Fitting a helical minibinder to ribosomal protein uS8

A site built largely from loops poses an awkward chemical problem. Its exposed backbone groups are already hydrogen bonded to water, so a binder has to replace the water it displaces with well-aimed polar partners while also covering the greasy side chains in between. The site here was such a surface on small ribosomal subunit protein uS8, and the binder was a 63-residue design with two helices. Everything said here about contacts and binding comes from computed structure predictions, with nothing measured.

Target sequence: MLNDPLADALSIIKNAEIRGIHKCIIRPSSKLIGGVLTLLKEKGYLGNFEFVEDGKAGIYQVELLGSINNCGVIKPRYPIKLKEMDKWEARYLPARDFGLLILTTTDGIIAHDEARKKGIGGKLLAYVY

Starting binder: DVEELEESYLKRYDFLRKKFIKELKKKGGEGLSEAELEEKARERLKYFIEHMIKKIEEAKAAQ

Folding the sequences together gives this model.
Amino acid sequence: MLNDPLADALSIIKNAEIRGIHKCIIRPSSKLIGGVLTLLKEKGYLGNFEFVEDGKAGIYQVELLGSINNCGVIKPRYPIKLKEMDKWEARYLPARDFGLLILTTTDGIIAHDEARKKGIGGKLLAYVY
Amino acid sequence: DVEELEESYLKRYDFLRKKFIKELKKKGGEGLSEAELEEKARERLKYFIEHMIKKIEEAKAAQ
């Protein structure tokens, strides 16, 4: 059975945040994981992160802020319509307008609030709060 | 926009602070004063506080 690298990455981040650790390493890197990390940095859930060559797929060194209460992947990657967004938000996030649903869309990896602004749906990837 | 940013960060900080204090009390921290609990929460969240202040100041400078 193959592990999900995104699930592994978010688990590492979650566990590091619980322990109050300021930095963690995500291995391996990928476009998907990089996109998720970029979004989390933009939303203030993570600090800076840096790609580092390791002779393989590379790694990310990630600065943690202590600002994540919980995070995880959503499986399966449910296709969702814009009208369904409130349902999914209520299911995975602790309060209205608190936290992120992360989606893969035709416009890339974006948060549910940006998906609403663009008027597009996508597939659910993860939640962070 | 600065006001919205401030409100968003303060809401997240308040949520994290309350959660951490609640967890401290569950782990045998009930012998600590409220001041001691708040100090432990502030230390635990020092990087978030630093980030929050930096982002708010950057937003104010951009006005």

On the binder's first helix, Arg12 hydrogen bonded to the backbone of target Lys43 and Gly44 and lay against Tyr45 and Phe98. Binder Lys11 and Phe15 also met target Phe98, while binder Phe15, Leu16 and Lys19 gathered around target Asn69. On the second helix, Arg44 bonded to the backbone of target Glu17, and binder Tyr47, Phe48 and His51 covered target Leu65. A script chose the mutations, all in the binder, and each candidate was built on and compared with the best design so far, called the parent.

Leu16Gln + Leu45Ser left predicted affinity about unchanged. Leu16 had rested against target Ser67 and Asn69, whereas glutamine hydrogen bonded to Asn69 and the Gly66 backbone. Ser45 gave up a faint contact with target Gly66. Elsewhere, binder Phe15 reached target Tyr129, and binder Lys19 stopped packing against target Asn69. Gains and losses may have cancelled, and the starting design remained the parent.

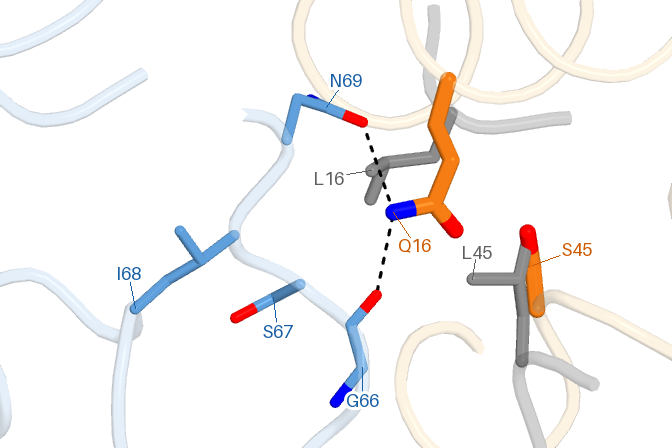
Leu16Gln + Leu45Ser, with old side chains in gray, new ones in orange, and target Gly66, Ser67, Ile68 and Asn69 in blue. Throughout, dashed lines are the polar contacts of just the one model drawn; the text counts only contacts that most of the models share.

Leu16Phe lowered predicted affinity. The candidate could not be placed reliably on the target, so its contacts were unknown. A rigid ring may have been too bulky for the spot leucine had occupied beside target Ser67 and Asn69.

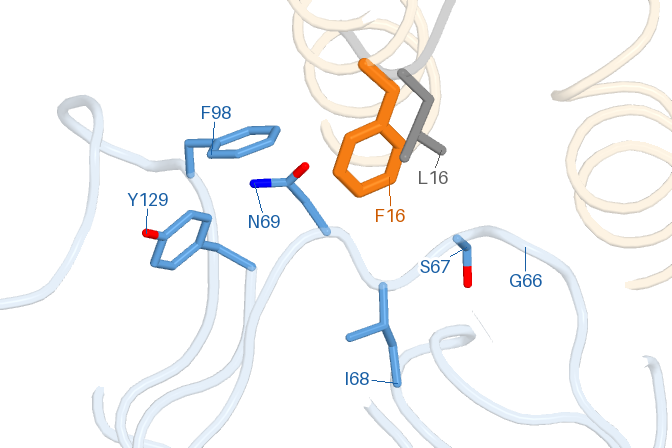
Leu16Phe with target Ser67, Asn69, Phe98 and Tyr129.

With Lys11Arg + Arg12Leu, predicted affinity was lower, and no dependable binding mode emerged. Arginine preserved the charge at position 11, next to target Phe98, but a leucine side chain could not replace the hydrogen bonds from Arg12 to the target backbone. This pair alone did not show which mutation was responsible.

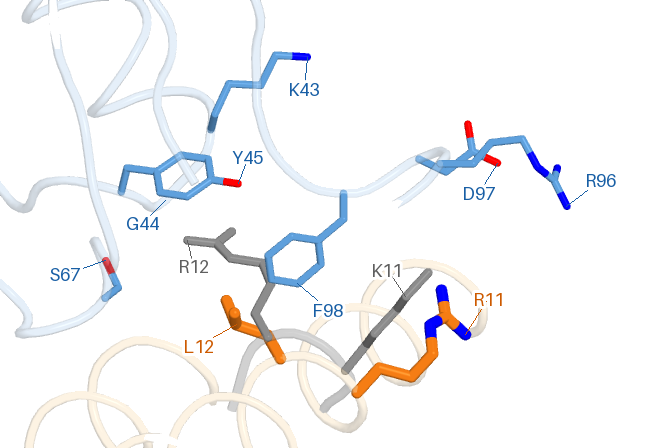
Lys11Arg + Arg12Leu laid onto the parent's pose, near target Lys43, Gly44, Arg96 and Phe98.

Arg12Leu by itself also gave lower predicted affinity, again with an uncertain placement. It was therefore sufficient for a loss without Lys11Arg. Leucine offered hydrocarbon to target Tyr45 and Phe98, but lacked the reach and the donor groups that arginine had brought to Lys43 and Gly44.

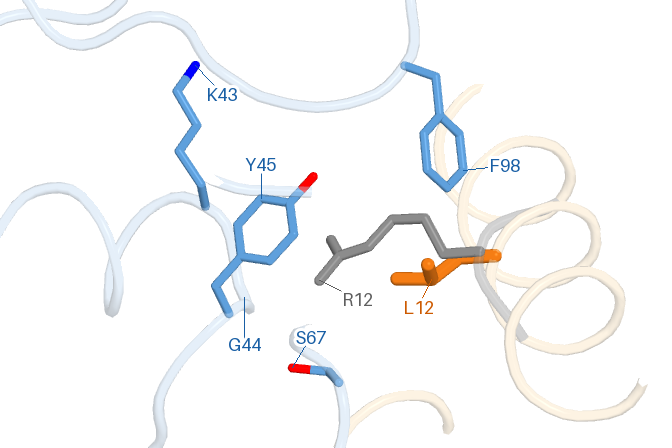
Arg12Leu laid onto the parent's pose, with target Lys43, Gly44, Tyr45 and Phe98.

Phe15Tyr + Leu45His raised predicted affinity and became the parent. Tyrosine kept the ring's contacts with target Asn69 and Phe98 but not Pro94. His45 only grazed target Leu65 and Gly66, much as leucine had grazed Gly66, and binder Leu16 lost touch with target Asn69. These contacts did not explain the gain, and neither mutation could be credited alone.

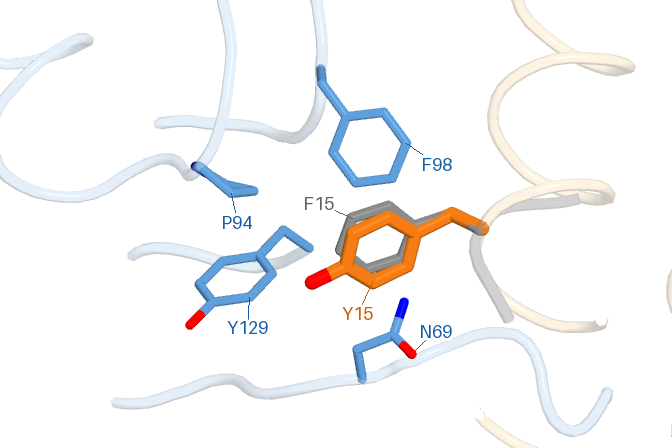
Phe15Tyr among target Asn69, Pro94, Phe98 and Tyr129.

Predicted affinity fell with Lys19Tyr + Arg44Ala, and the complex was poorly defined. In this parent, Lys19 had only brushed target Asn69, while Arg44 had bonded to the backbone of target Glu17. Alanine removed that donor, a plausible cost, although the bulk of Tyr19 could also have mattered.

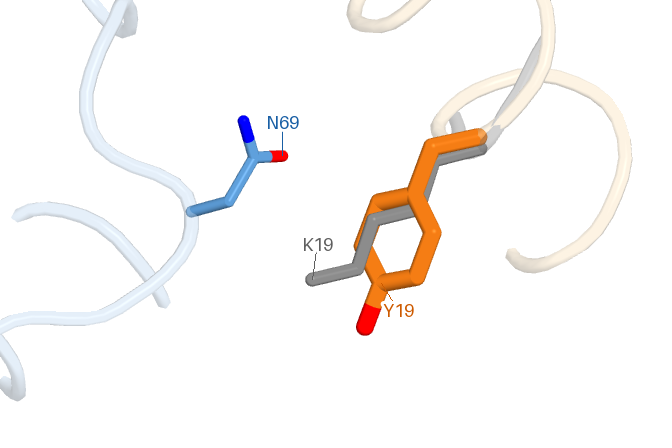
Lys19Tyr laid onto the parent's pose beside target Asn69.

Arg44Lys + Lys55Glu came out lower in predicted affinity, with no trustworthy geometry to inspect. Lysine kept the charge at position 44 but, being shorter, may have missed the backbone of target Glu17. Binder Lys55 had been in marginal contact with target Glu42, so reversing its charge may also have introduced repulsion.

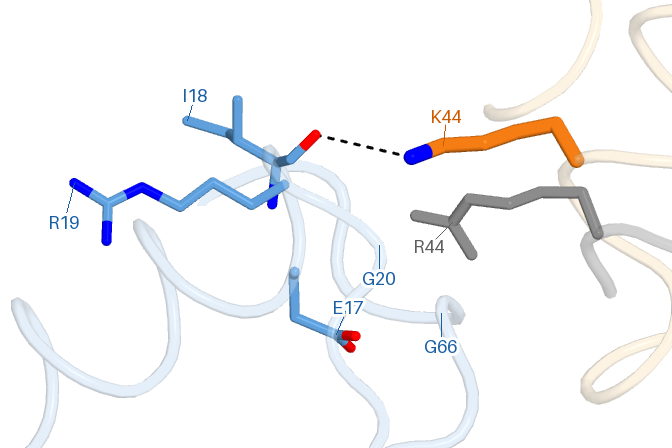
Arg44Lys with target Glu17, Ile18, Arg19, Gly20 and Gly66.

For Tyr15Lys + Tyr47Phe, predicted affinity was lower and the binder's position was unresolved. Lysine removed the ring that had lain against target Asn69 and Phe98, while phenylalanine removed only a hydroxyl from the ring beside target His22 and Leu65. The first was the more drastic chemical change, but their effects were not separated.

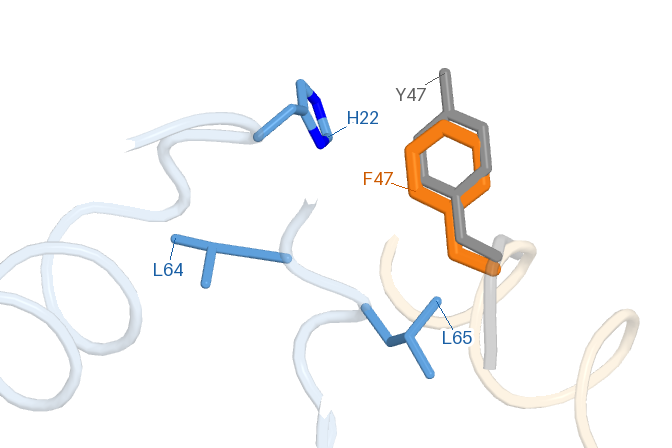
Tyr47Phe laid onto the parent's pose near target His22, Leu64 and Leu65.

Arg12Met + Tyr15Phe reduced predicted affinity, and the candidate had no reliable docked arrangement. Methionine is long and flexible, but its side chain could not donate hydrogen bonds to target Lys43 and Gly44. Position 15 simply returned to its starting ring, which made the missing arginine the likelier cause.

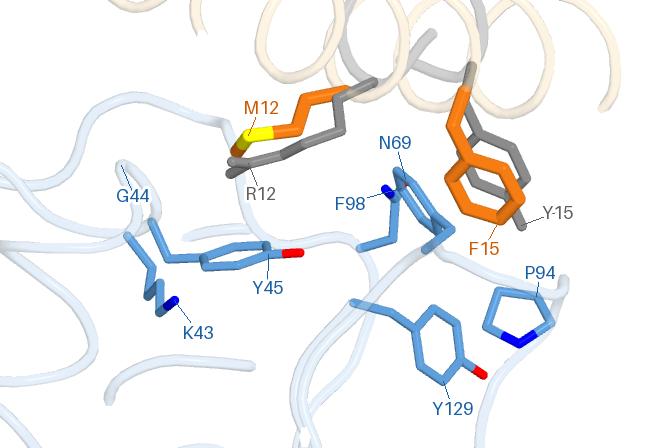
Arg12Met + Tyr15Phe with target Lys43, Gly44, Tyr45, Asn69 and Phe98.

Arg12Phe + Arg44Gln made predicted affinity much lower. Each helix lost an arginine that had bonded to target backbone, at Lys43 and Gly44 on one side and Glu17 on the other. The new contacts could not be established, but weakening both attachments at once may have contributed.

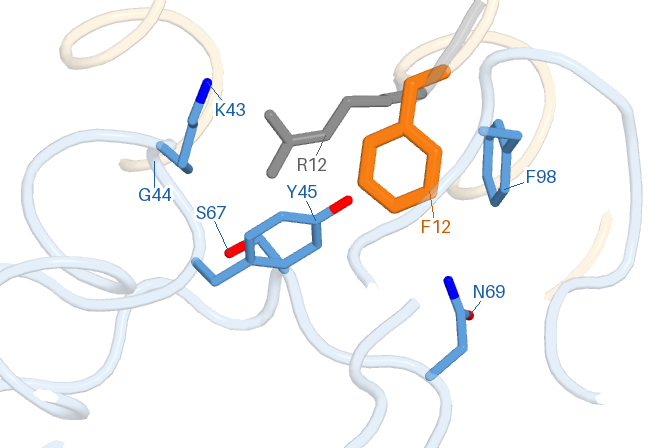
Arg12Phe laid onto the parent's pose, with target Lys43, Gly44, Tyr45 and Phe98.

The candidate carrying Arg12Thr + Phe48Glu had lower predicted affinity and no convincing fit to the site. Threonine was probably too short to stand in for arginine. Glutamate put a charge where a ring had covered target Ser67, and burying a carboxylate without a partner is generally costly.

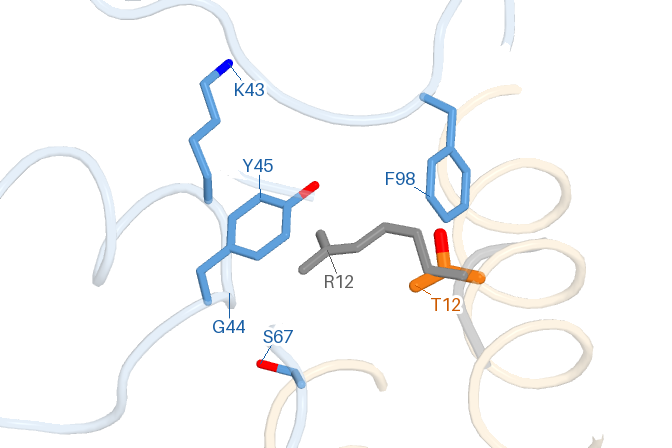
Arg12Thr laid onto the parent's pose near target Lys43, Gly44, Tyr45 and Ser67.

Arg12Met alone gave much lower predicted affinity, and the binding mode was again uncertain. Length and hydrophobicity apparently could not substitute for the bonds to target Lys43 and Gly44. No contacts were available to explain why the loss had been milder alongside Tyr15Phe.

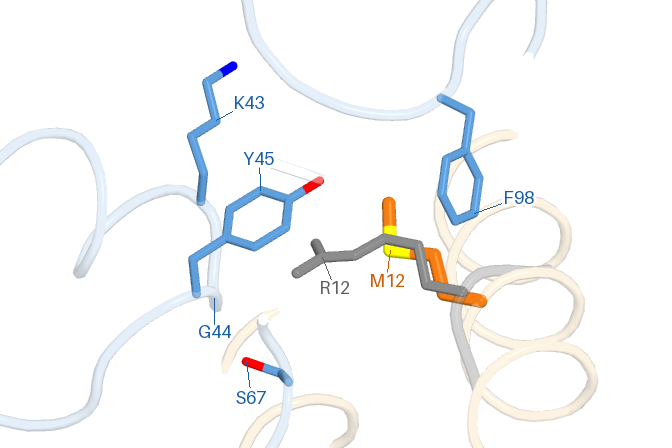
Arg12Met laid onto the parent's pose, with target Lys43, Gly44, Tyr45 and Phe98.

After Lys11His + Tyr15Ile, predicted affinity dropped sharply. In the parent, Lys11 had bonded to the backbone of target Arg96, and both mutated residues had leaned on target Phe98. The candidate could not be positioned with confidence, but a shorter histidine and a branched isoleucine may have left that loop poorly covered.

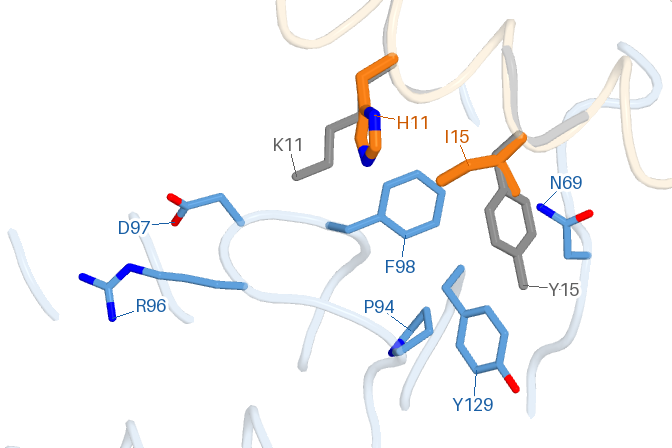
Lys11His + Tyr15Ile laid onto the parent's pose near target Asn69, Pro94, Arg96 and Phe98.

Lys11Arg + Leu16Asn gave higher predicted affinity, and both mutations were carried forward. Arg11 kept lysine's contacts with target Phe98 and the Arg96 backbone, and added a hydrogen bond to the Asp97 backbone. Where Leu16 had merely rested on target Ser67, Asn16 bonded to its backbone and to target Asn69. Binder Arg44 and Phe48 also gained packing against target Gly20 and Leu65, respectively. Both new side chains seemed well matched to polar loops, though their individual shares were unknown.

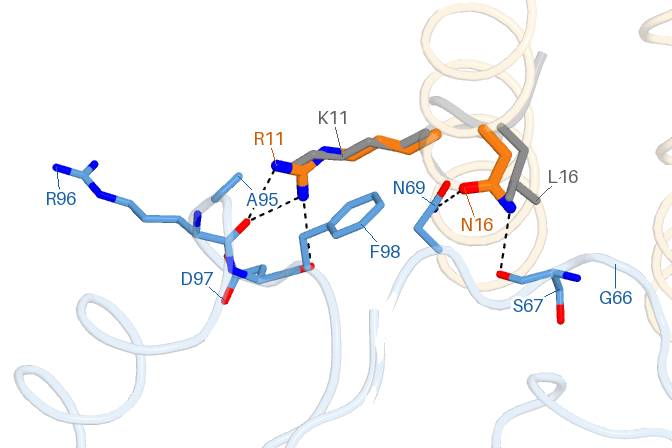
Lys11Arg + Leu16Asn with target Ser67, Asn69, Arg96, Asp97 and Phe98.

Val2Ala increased predicted affinity and was kept. Neither residue made steady contact with the target, so the interface offered no explanation. Alanine favors helices more than valine does, which might have helped the start of the first helix.

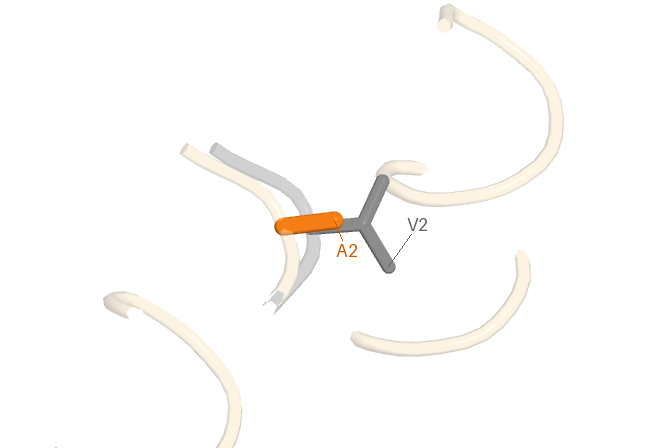
Val2Ala, with no target residue close enough to be drawn.

On this parent, Arg12Met produced much lower predicted affinity. Methionine lay against target Gly44 and Tyr45, but the hydrogen bonds to the Lys43 and Gly44 backbone were gone, as was the contact with Phe98. Binder Arg11 also came off target Phe98, suggesting that Arg12 had helped to seat its neighbor as well.

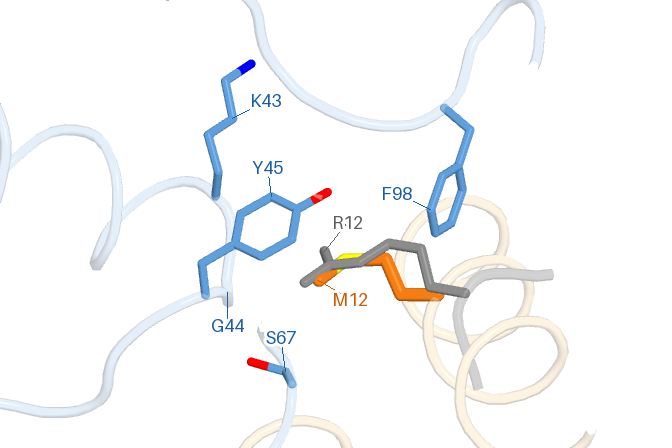
Arg12Met beside target Lys43, Gly44, Tyr45, Ser67 and Phe98.

Predicted affinity rose with Ser8Tyr + Glu23Lys, which became the parent. Ser8 had made no lasting contact, whereas the longer tyrosine hydrogen bonded to the backbone of target Lys43. Position 23 had no steady target contact before or after, and binder Lys19 lost its packing against target Asn69. The new bond was a plausible source of the gain, but an effect of the charge reversal could not be excluded.

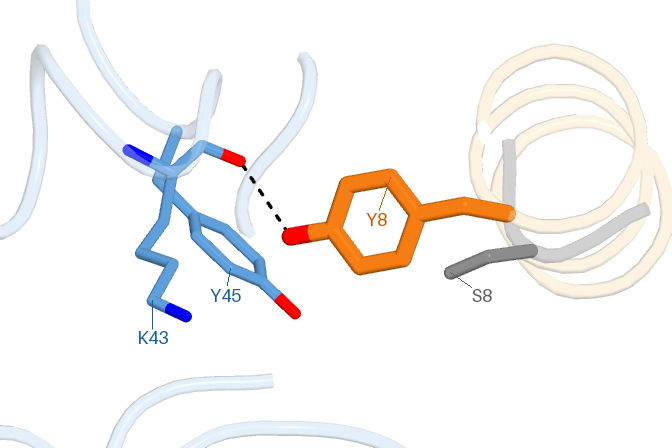
Ser8Tyr with target Lys43 and Tyr45.

Arg12Lys + Tyr47Asn led to much lower predicted affinity. Lys12 still touched target Tyr45, but it bonded to the Ser67 backbone instead of Lys43 and Gly44, and it left Phe98. Asn47 stayed against target Leu65 and traded ring packing on His22 for a hydrogen bond. Extra packing of binder Tyr8 on target Lys43, and of binder Asn16 on target Ser67, did not compensate. Positive charge alone seemed insufficient at position 12, although the lost ring at 47 may have shared the blame.

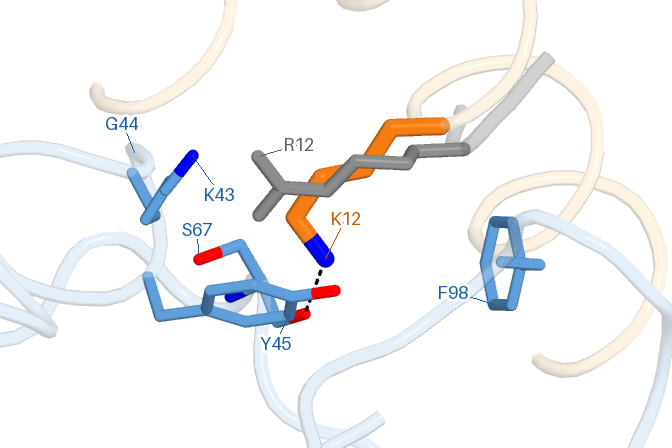
Arg12Lys with target Lys43, Gly44, Tyr45, Ser67 and Phe98.

The best design overall carried Val2Ala + Ser8Tyr + Lys11Arg + Phe15Tyr + Leu16Asn + Glu23Lys + Leu45His. Its predicted affinity was much higher than that of the starting binder, and its interface was modelled with confidence.

Final binder: DAEELEEYYLRRYDYNRKKFIKKLKKKGGEGLSEAELEEKARERHKYFIEHMIKKIEEAKAAQ

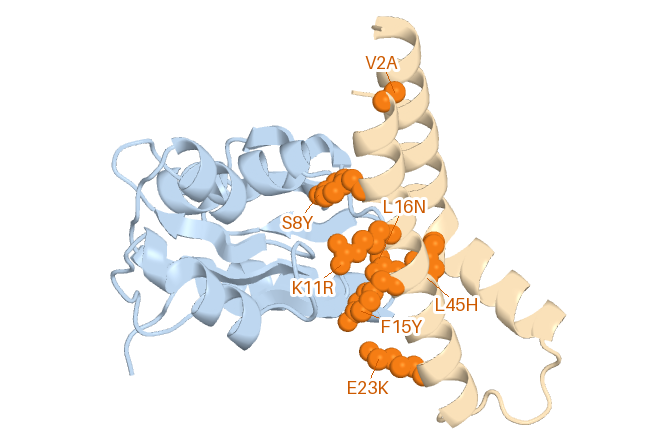
The whole final complex, with the target in pale blue, the binder in pale orange, and side chains that differ from the start as orange spheres.

The predictions favored a binder that offered hydrogen bonds to the target's exposed backbone and laid rings over its Phe98 and Leu65. The clearest preference was for arginine at binder position 12, bonding to target Lys43 and Gly44 while lying against Tyr45 and Phe98. Around it, the favored residues were arginine at 11 for the backbone of target Arg96 and Asp97, an aromatic ring at 15 for target Asn69, Pro94 and Phe98, a small amide at 16 for target Ser67 and Asn69, and tyrosine at 8 for target Lys43. Support for those choices came from paired mutations and was less direct.

On the second helix, the favored design kept Arg44, bonded to the backbone of target Glu17 and Gly66. Binder Tyr47, Phe48 and His51 enclosed target Leu65, with Phe48 also forming a backbone-to-backbone hydrogen bond to it. The predictions argued against replacing binder Arg12 or putting a bulky ring at 16 and, more tentatively, against shortening Arg44 or removing the rings at 15, 47 and 48.